Substitutions in a minibinder against a restriction endonuclease subunit S

The target is a bacterial restriction endonuclease subunit S, or possibly one domain of it.

Target sequence: MKFKEYLLKDIATITMGQSPKSQFYNEDGKGIEFLQGVRTFGEDFPYFDTYTTKYNRLAHKNSILFSVRAPVGRVNWATKNIAIGRGVASISVKDMVYDRYVYYFFKKMGSFYDKKGECKIFCVNF

Starting binder sequence: MSEEEELEAAQKEAEAAFKALIEGLRESDDDEDQKKALEAFLEAGFRLVVDDDGSEFGFRTKNGIVIIRR

The two are predicted to dock like this:
Amino acid sequence: MKFKEYLLKDIATITMGQSPKSQFYNEDGKGIEFLQGVRTFGEDFPYFDTYTTKYNRLAHKNSILFSVRAPVGRVNWATKNIAIGRGVASISVKDMVYDRYVYYFFKKMGSFYDKKGECKIFCVNF
Amino acid sequence: MSEEEELEAAQKEAEAAFKALIEGLRESDDDEDQKKALEAFLEAGFRLVVDDDGSEFGFRTKNGIVIIRR
Repeated sequence: MKFKEYLLKDIATITMGQSPKSQFYNEDGKGIEFLQGVRTFGEDFPYFDTYTTKYNRLAHKNSILFSVRAPVGRVNWATKNIAIGRGVASISVKDMVYDRYVYYFFKKMGSFYDKKGECKIFCVNF
Repeated sequence: MSEEEELEAAQKEAEAAFKALIEGLRESDDDEDQKKALEAFLEAGFRLVVDDDGSEFGFRTKNGIVIIRR
């Protein structure tokens, strides 16, 4: 069996969210979509009801959204460039071919945490 | 150590690292502390492994490989 291997630290970059001032928020679609936390995470894809006309931190399209506020550890896929607030971090993967694999890694790790190690010897999923 | 034991050890290693990440993120709301916790998790030595045709992928730990399929 032959595998190519990539250290996570070498292919992933973390951006911590930083909320813009609330005066720039709106629900009218002005500016860019804004995620403050997990409230609008879906199973894999967020929905948006808040926007901001100014922002400090951005999750790029195809990065991994990671909740750093309660509940900590939830992940979603950034379907577009998204302004991110204090409750969200972004994990960007350098090689776009492998970004989905890193997403499933974090999602699977969350599943292990919830299930307390129910995985079998050949831990194949999906 | 058998293959079963290696896989089980790799899973426990990964679970422990993730648990430490979650606990570290809960201990502080400071951006730099939380970034360090995320970076420490990435530096735990996990490696993305992908076979030649991309049909299988997994993550290597010190104790073995946890294979994750689509």

All structures and binding effects described here are computed predictions, and none has been measured.

1. F to M at position 59, in the binder's second strand, leaves predicted affinity about the same. Methionine rests on target L8 and F105 as phenylalanine did, suggesting that this hydrophobic spot does not require a ring. The starting design is retained.

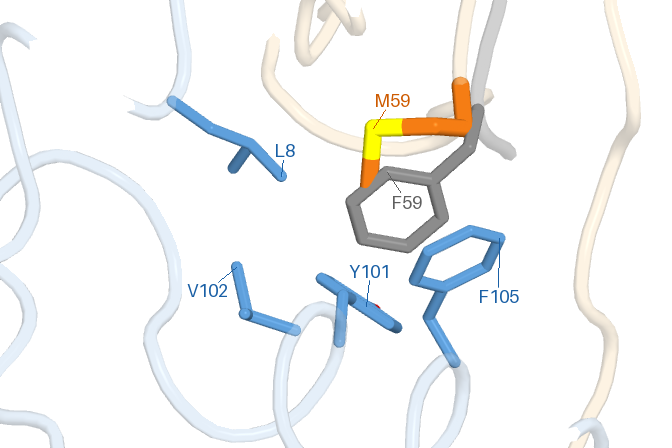
F to M at position 59 beside target L8 and F105, with the old side chain gray, the new one orange and target residues blue. These views use one predicted model apiece and draw its polar contacts as dashes; some don't hold up in repeat predictions, and the text doesn't count them.

2. With I to K at position 22 and L to R at position 38, in the first and second helices, the design is predicted to bind far worse and has no reliable placement. I22 lay against target V72 and Y113, and L38 against target I14, M16 and F66. Burying charges on these nonpolar surfaces is probably costly, though either substitution could be responsible.

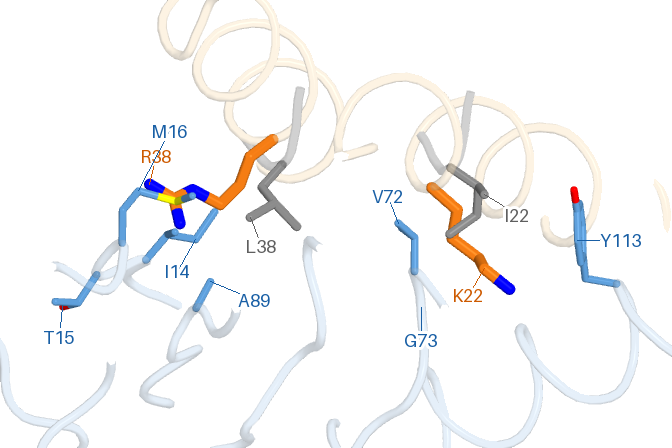
L to R at position 38 and I to K at position 22, overlaid on the earlier pose, near target I14, M16, V72 and Y113.

3. Q to R at position 11 and F to Y at position 18, both in the first helix, score level with the start and are not kept. Residue 11 trades target C119 for F112, while tyrosine preserves the old ring's contacts with target M109, G110 and Y113.

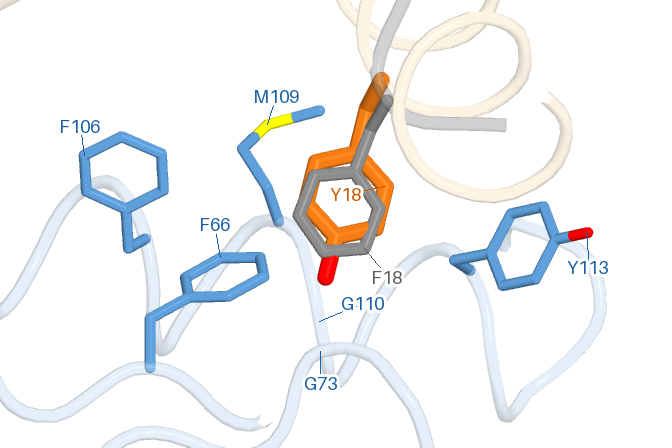
F to Y at position 18 among target M109, G110 and Y113.

4. R to H at position 26, in the first helix, has little predicted effect. Histidine still touches target V72 but lacks arginine's hydrogen bond to target Y113, so that bond appears dispensable. The start remains the best design so far.

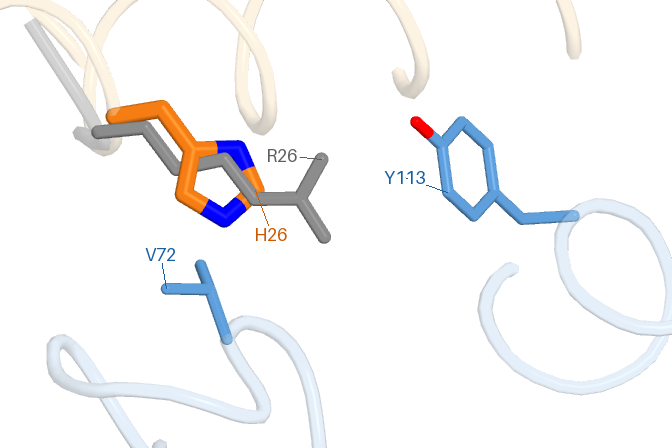
R to H at position 26 with target V72 and Y113.

5. The next design combines E to D at position 39 and L to K at position 42, in the second helix, with D to S at position 52 and I to V at position 68, in loops. It ranks far lower, with no dependable binding geometry. L42 sat among target L8, K9, A12 and I14, whereas the other three only grazed the target. A lysine in that largely nonpolar site is the likeliest cause, but it is not tested alone.

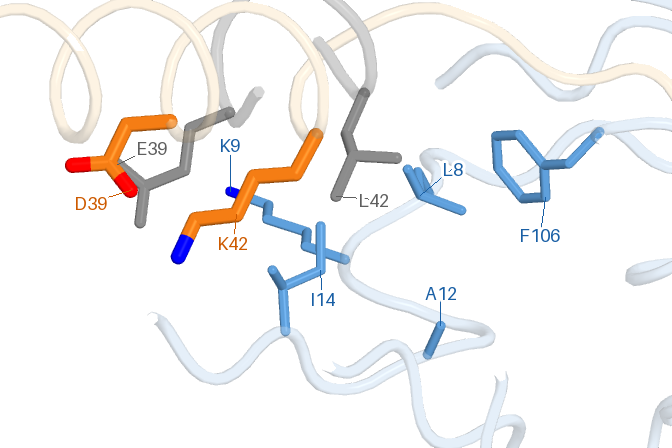
L to K at position 42 and E to D at position 39 near target L8, K9, A12 and I14.

6. Predicted affinity increases with E to Q at position 39, in the second helix. Glutamate hardly reached target I14, while glutamine settles against it, plausibly because a neutral amide is easier to hold beside a hydrocarbon side chain. This becomes the best design so far.

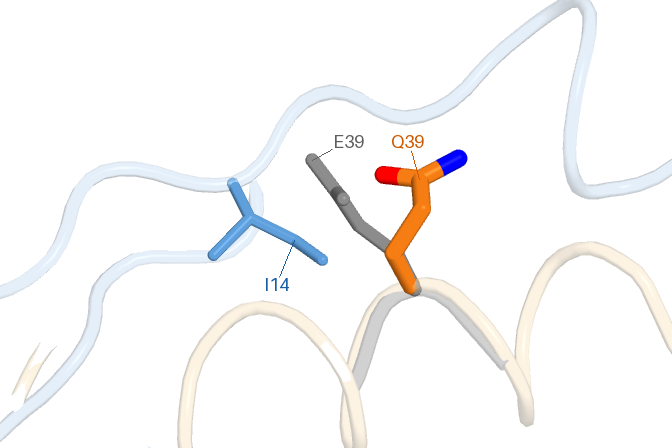
E to Q at position 39 beside target I14.

7. F to Y at position 18, now paired with I to F at position 65 in the third strand, is expected to help, and both are carried forward. Y18 retains the ring contacts and adds a hydrogen bond to the backbone of target G73. Residue 65 has no stable target contact before or after. Since tyrosine brought no net gain in design 3, the credit cannot go to it alone.

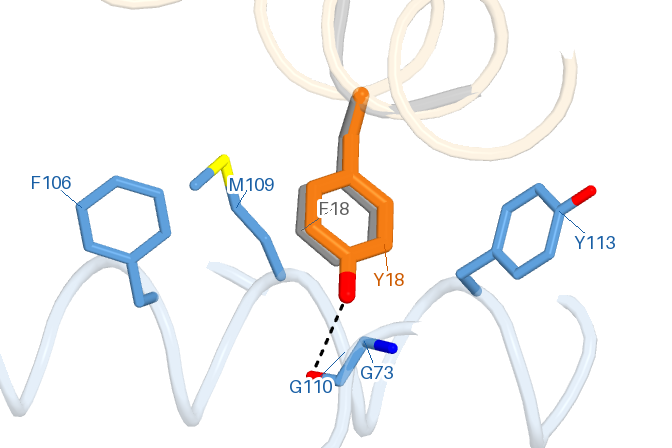
F to Y at position 18 with target G73, M109, G110 and Y113.

8. E to D at position 15 and I to L at position 22 in the first helix, F to N at position 59, and R to Q at loop position 69 together score below design 7. The binder shifts: residue 15 leaves target F112, residue 22 keeps target V72 but loses Y113, and residue 59 leaves target F105 and F122. Binder residue 69 was already peripheral. Polar asparagine may suit the aromatic patch poorly, though its effect is not isolated.

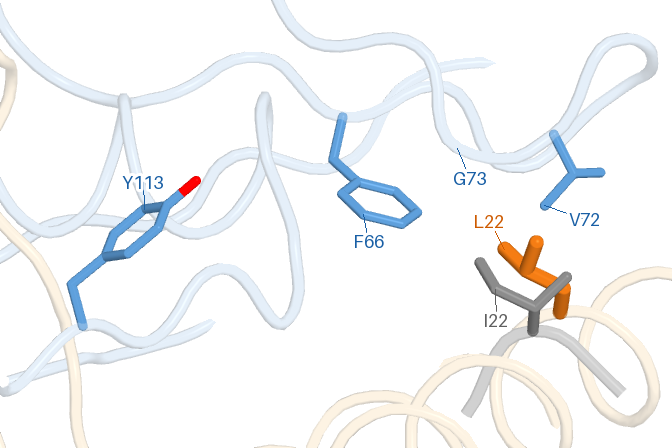
I to L at position 22 near target V72 and Y113.

9. Y to L at position 18 with I to A at position 67, in the third strand, is predicted to bind worse. Leucine still meets target M109 and Y113 but loses G110 and the hydrogen bond to G73, and alanine no longer reaches target F3. Both smaller side chains cover less surface, which may explain the decline.

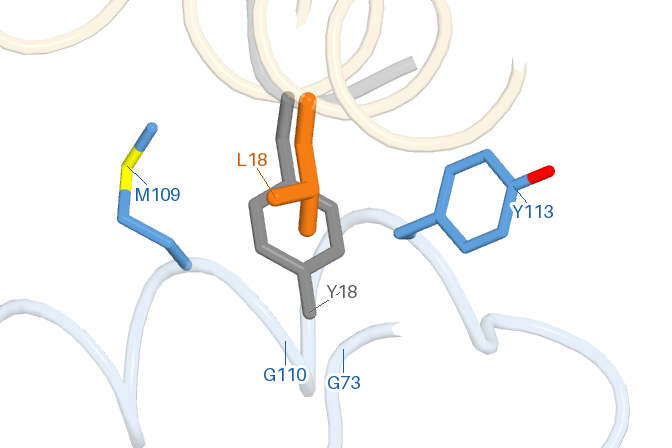
Y to L at position 18 with target G73, M109, G110 and Y113.

10. Predicted affinity decreases sharply when K to Y at position 19, L to I at position 25 and Q to M at position 39, all helical, join L to A at position 48 in the first strand. No trustworthy complex emerges. Previously, K19 touched target Y113, L25 met target F66, V68 and V72, and Q39 met target I14. L48 paired its backbone with target Y6 and leaned on Y98 and Y101. Alanine could leave a cavity there, but the other substitutions may contribute.

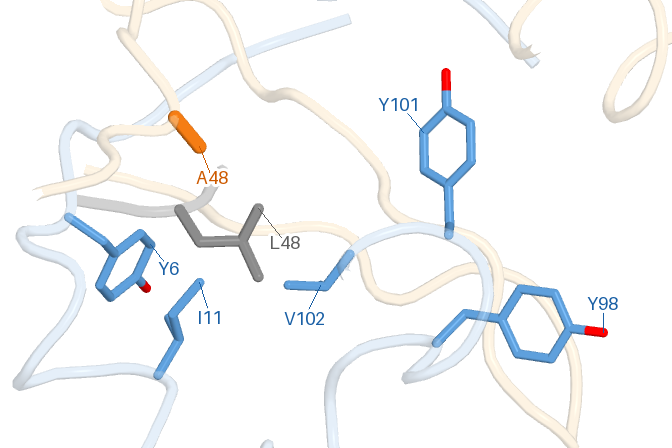
L to A at position 48 near target Y6, Y98 and Y101.

11. R to M at position 47, in the first strand, is expected to hurt. Methionine keeps contact with target E5 and L7 but loses Y6, and distant hydrogen bonds to target G73 and R69 disappear. Arginine's length and positive charge probably fit better beside the acidic E5. Design 7 remains the best design so far.

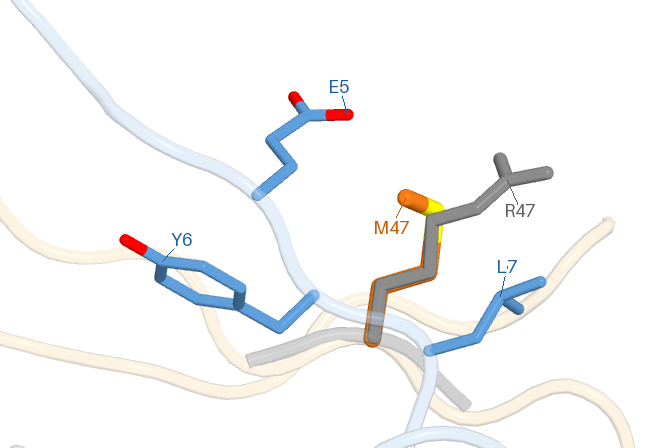
R to M at position 47 alongside target E5, Y6 and L7.

12. R to I at position 26, together with the loop substitutions D to G at position 29, D to F at position 51 and R to E at position 69, ranks far lower and leaves the binder's position uncertain. R26 had touched target V72, D29 had formed backbone hydrogen bonds with target R69 and R86, and D51 had touched target F3. Binder R69 only brushed the target. These contacts do not single out a cause.

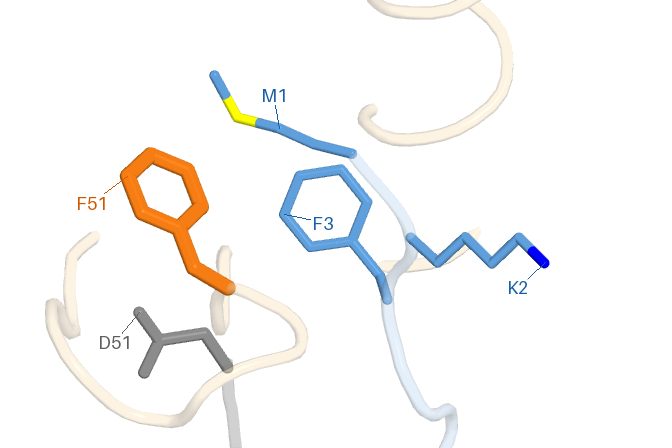
D to F at position 51 near target M1, K2 and F3.

13. A design with D to A at position 29, L to A at position 38, F to I at position 57 and V to S at position 66 scores far below design 7, with no credible docking. Besides altering the D29 loop, it shrinks L38 and two strand residues: F57, which lay on target Y101 and Y104, and V66, which met target F122. Losing so much hydrophobic surface at once is a plausible explanation.

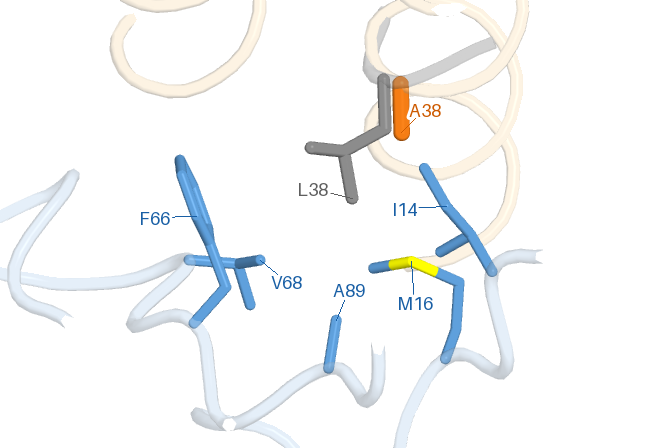
L to A at position 38 near target I14, M16 and F66.

14. With A to I at position 14 in the first helix, V to A at position 49 and F to I at position 59 in the strands, and R to P at terminal position 70, predicted affinity increases. All four are carried forward. Binder I14 reaches target F105 and M109, where alanine made little contact, and P70 meets target Y104. A49 keeps only target F3, and I59 only target F105. Better filling around target F105 may underlie the shared gain, which comes despite Y18 losing its hydrogen bond.

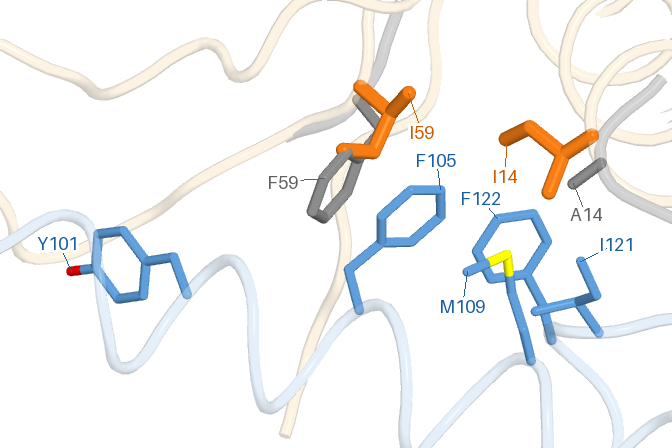
A to I at position 14 and F to I at position 59 around target F105, M109 and F122.

15. D to E at position 31, K to L at position 35 and E to R at position 43 in the second helix, plus F to Y at loop position 46, rank lower than design 14. E31 gains a salt bridge to target R57, L35 adds target I14, and Y46 keeps its contacts with target L8. However, R43 puts a positive charge beside target K9, and binder F41 and V66 lose target M109 and F122, respectively. These changes may outweigh the additions.

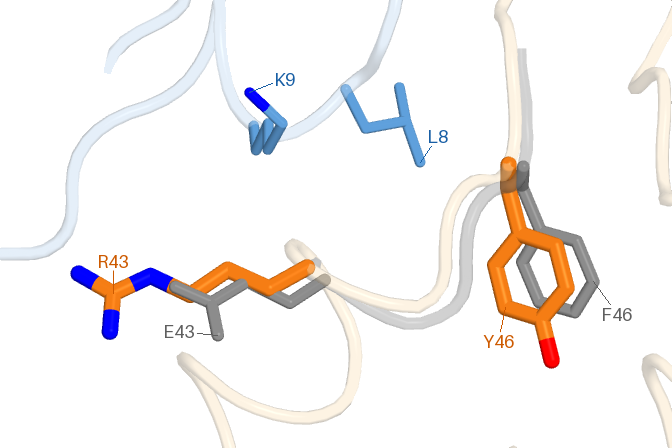
F to Y at position 46 and E to R at position 43 beside target L8 and K9.

16. E to W at position 15, I to L at position 22, D to R at position 31 and V to M at position 66 leave predicted binding essentially unchanged and are not adopted. W15 exchanges target F112 and I121 for a broader patch including M109 and Y113, L22 holds target V72 and Y113, and M66 adds target F105. R31 touches target M16 but approaches the like-charged target R57, so gains and penalties may cancel.

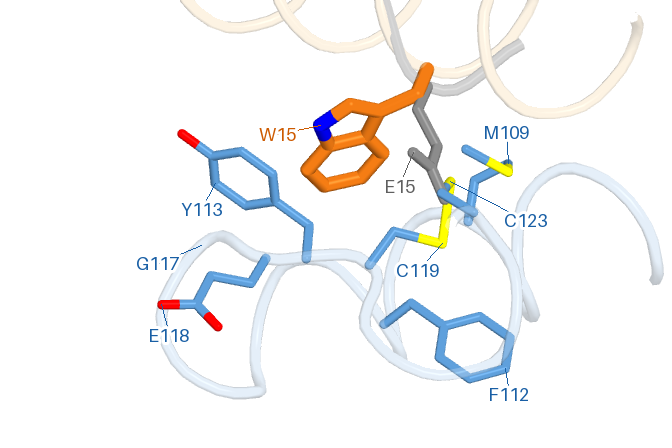
E to W at position 15 among target M109, F112, Y113 and C119.

Design 14 is the best overall and is predicted to bind far better than the start, with a confidently modelled interface. It carries the substitutions from designs 6, 7 and 14.

Final binder sequence: MSEEEELEAAQKEIEAAYKALIEGLRESDDDEDQKKALQAFLEAGFRLAVDDDGSEFGIRTKNGFVIIRP

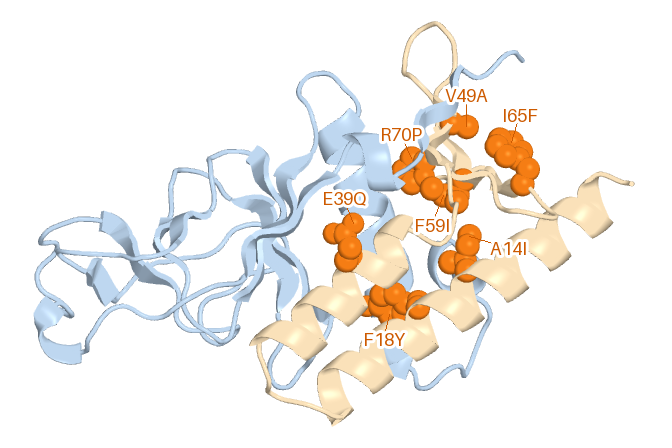
The final complex, with the target pale blue, the binder pale orange and side chains that differ from the start shown as orange spheres.

For this target, the predictions favor broad hydrophobic coverage alongside a paired strand. Binder residues 46, 48 and 50 form backbone hydrogen bonds with target L8, Y6 and K4, and R47 supplies a positive charge beside target E5. Binder positions 14, 41, 48, 57 and 59 suit sizeable nonpolar side chains facing target Y101, F105 and M109, although position 59 need not be aromatic. Position 18 appears to prefer a ring against target M109 and Y113. Aliphatic residues at binder positions 22, 25, 38 and 42 cover the surface formed by target I14, F66 and V72, and neutral glutamine is favored over glutamate at position 39.

The predictions argue against charges at binder positions 22, 38 and 42, against shrinking L38, L48 or F57, and against a positive residue facing target K9. These warnings rest on combined substitutions, so they are less certain than the preferences for Q39 and R47, each of which is tested alone.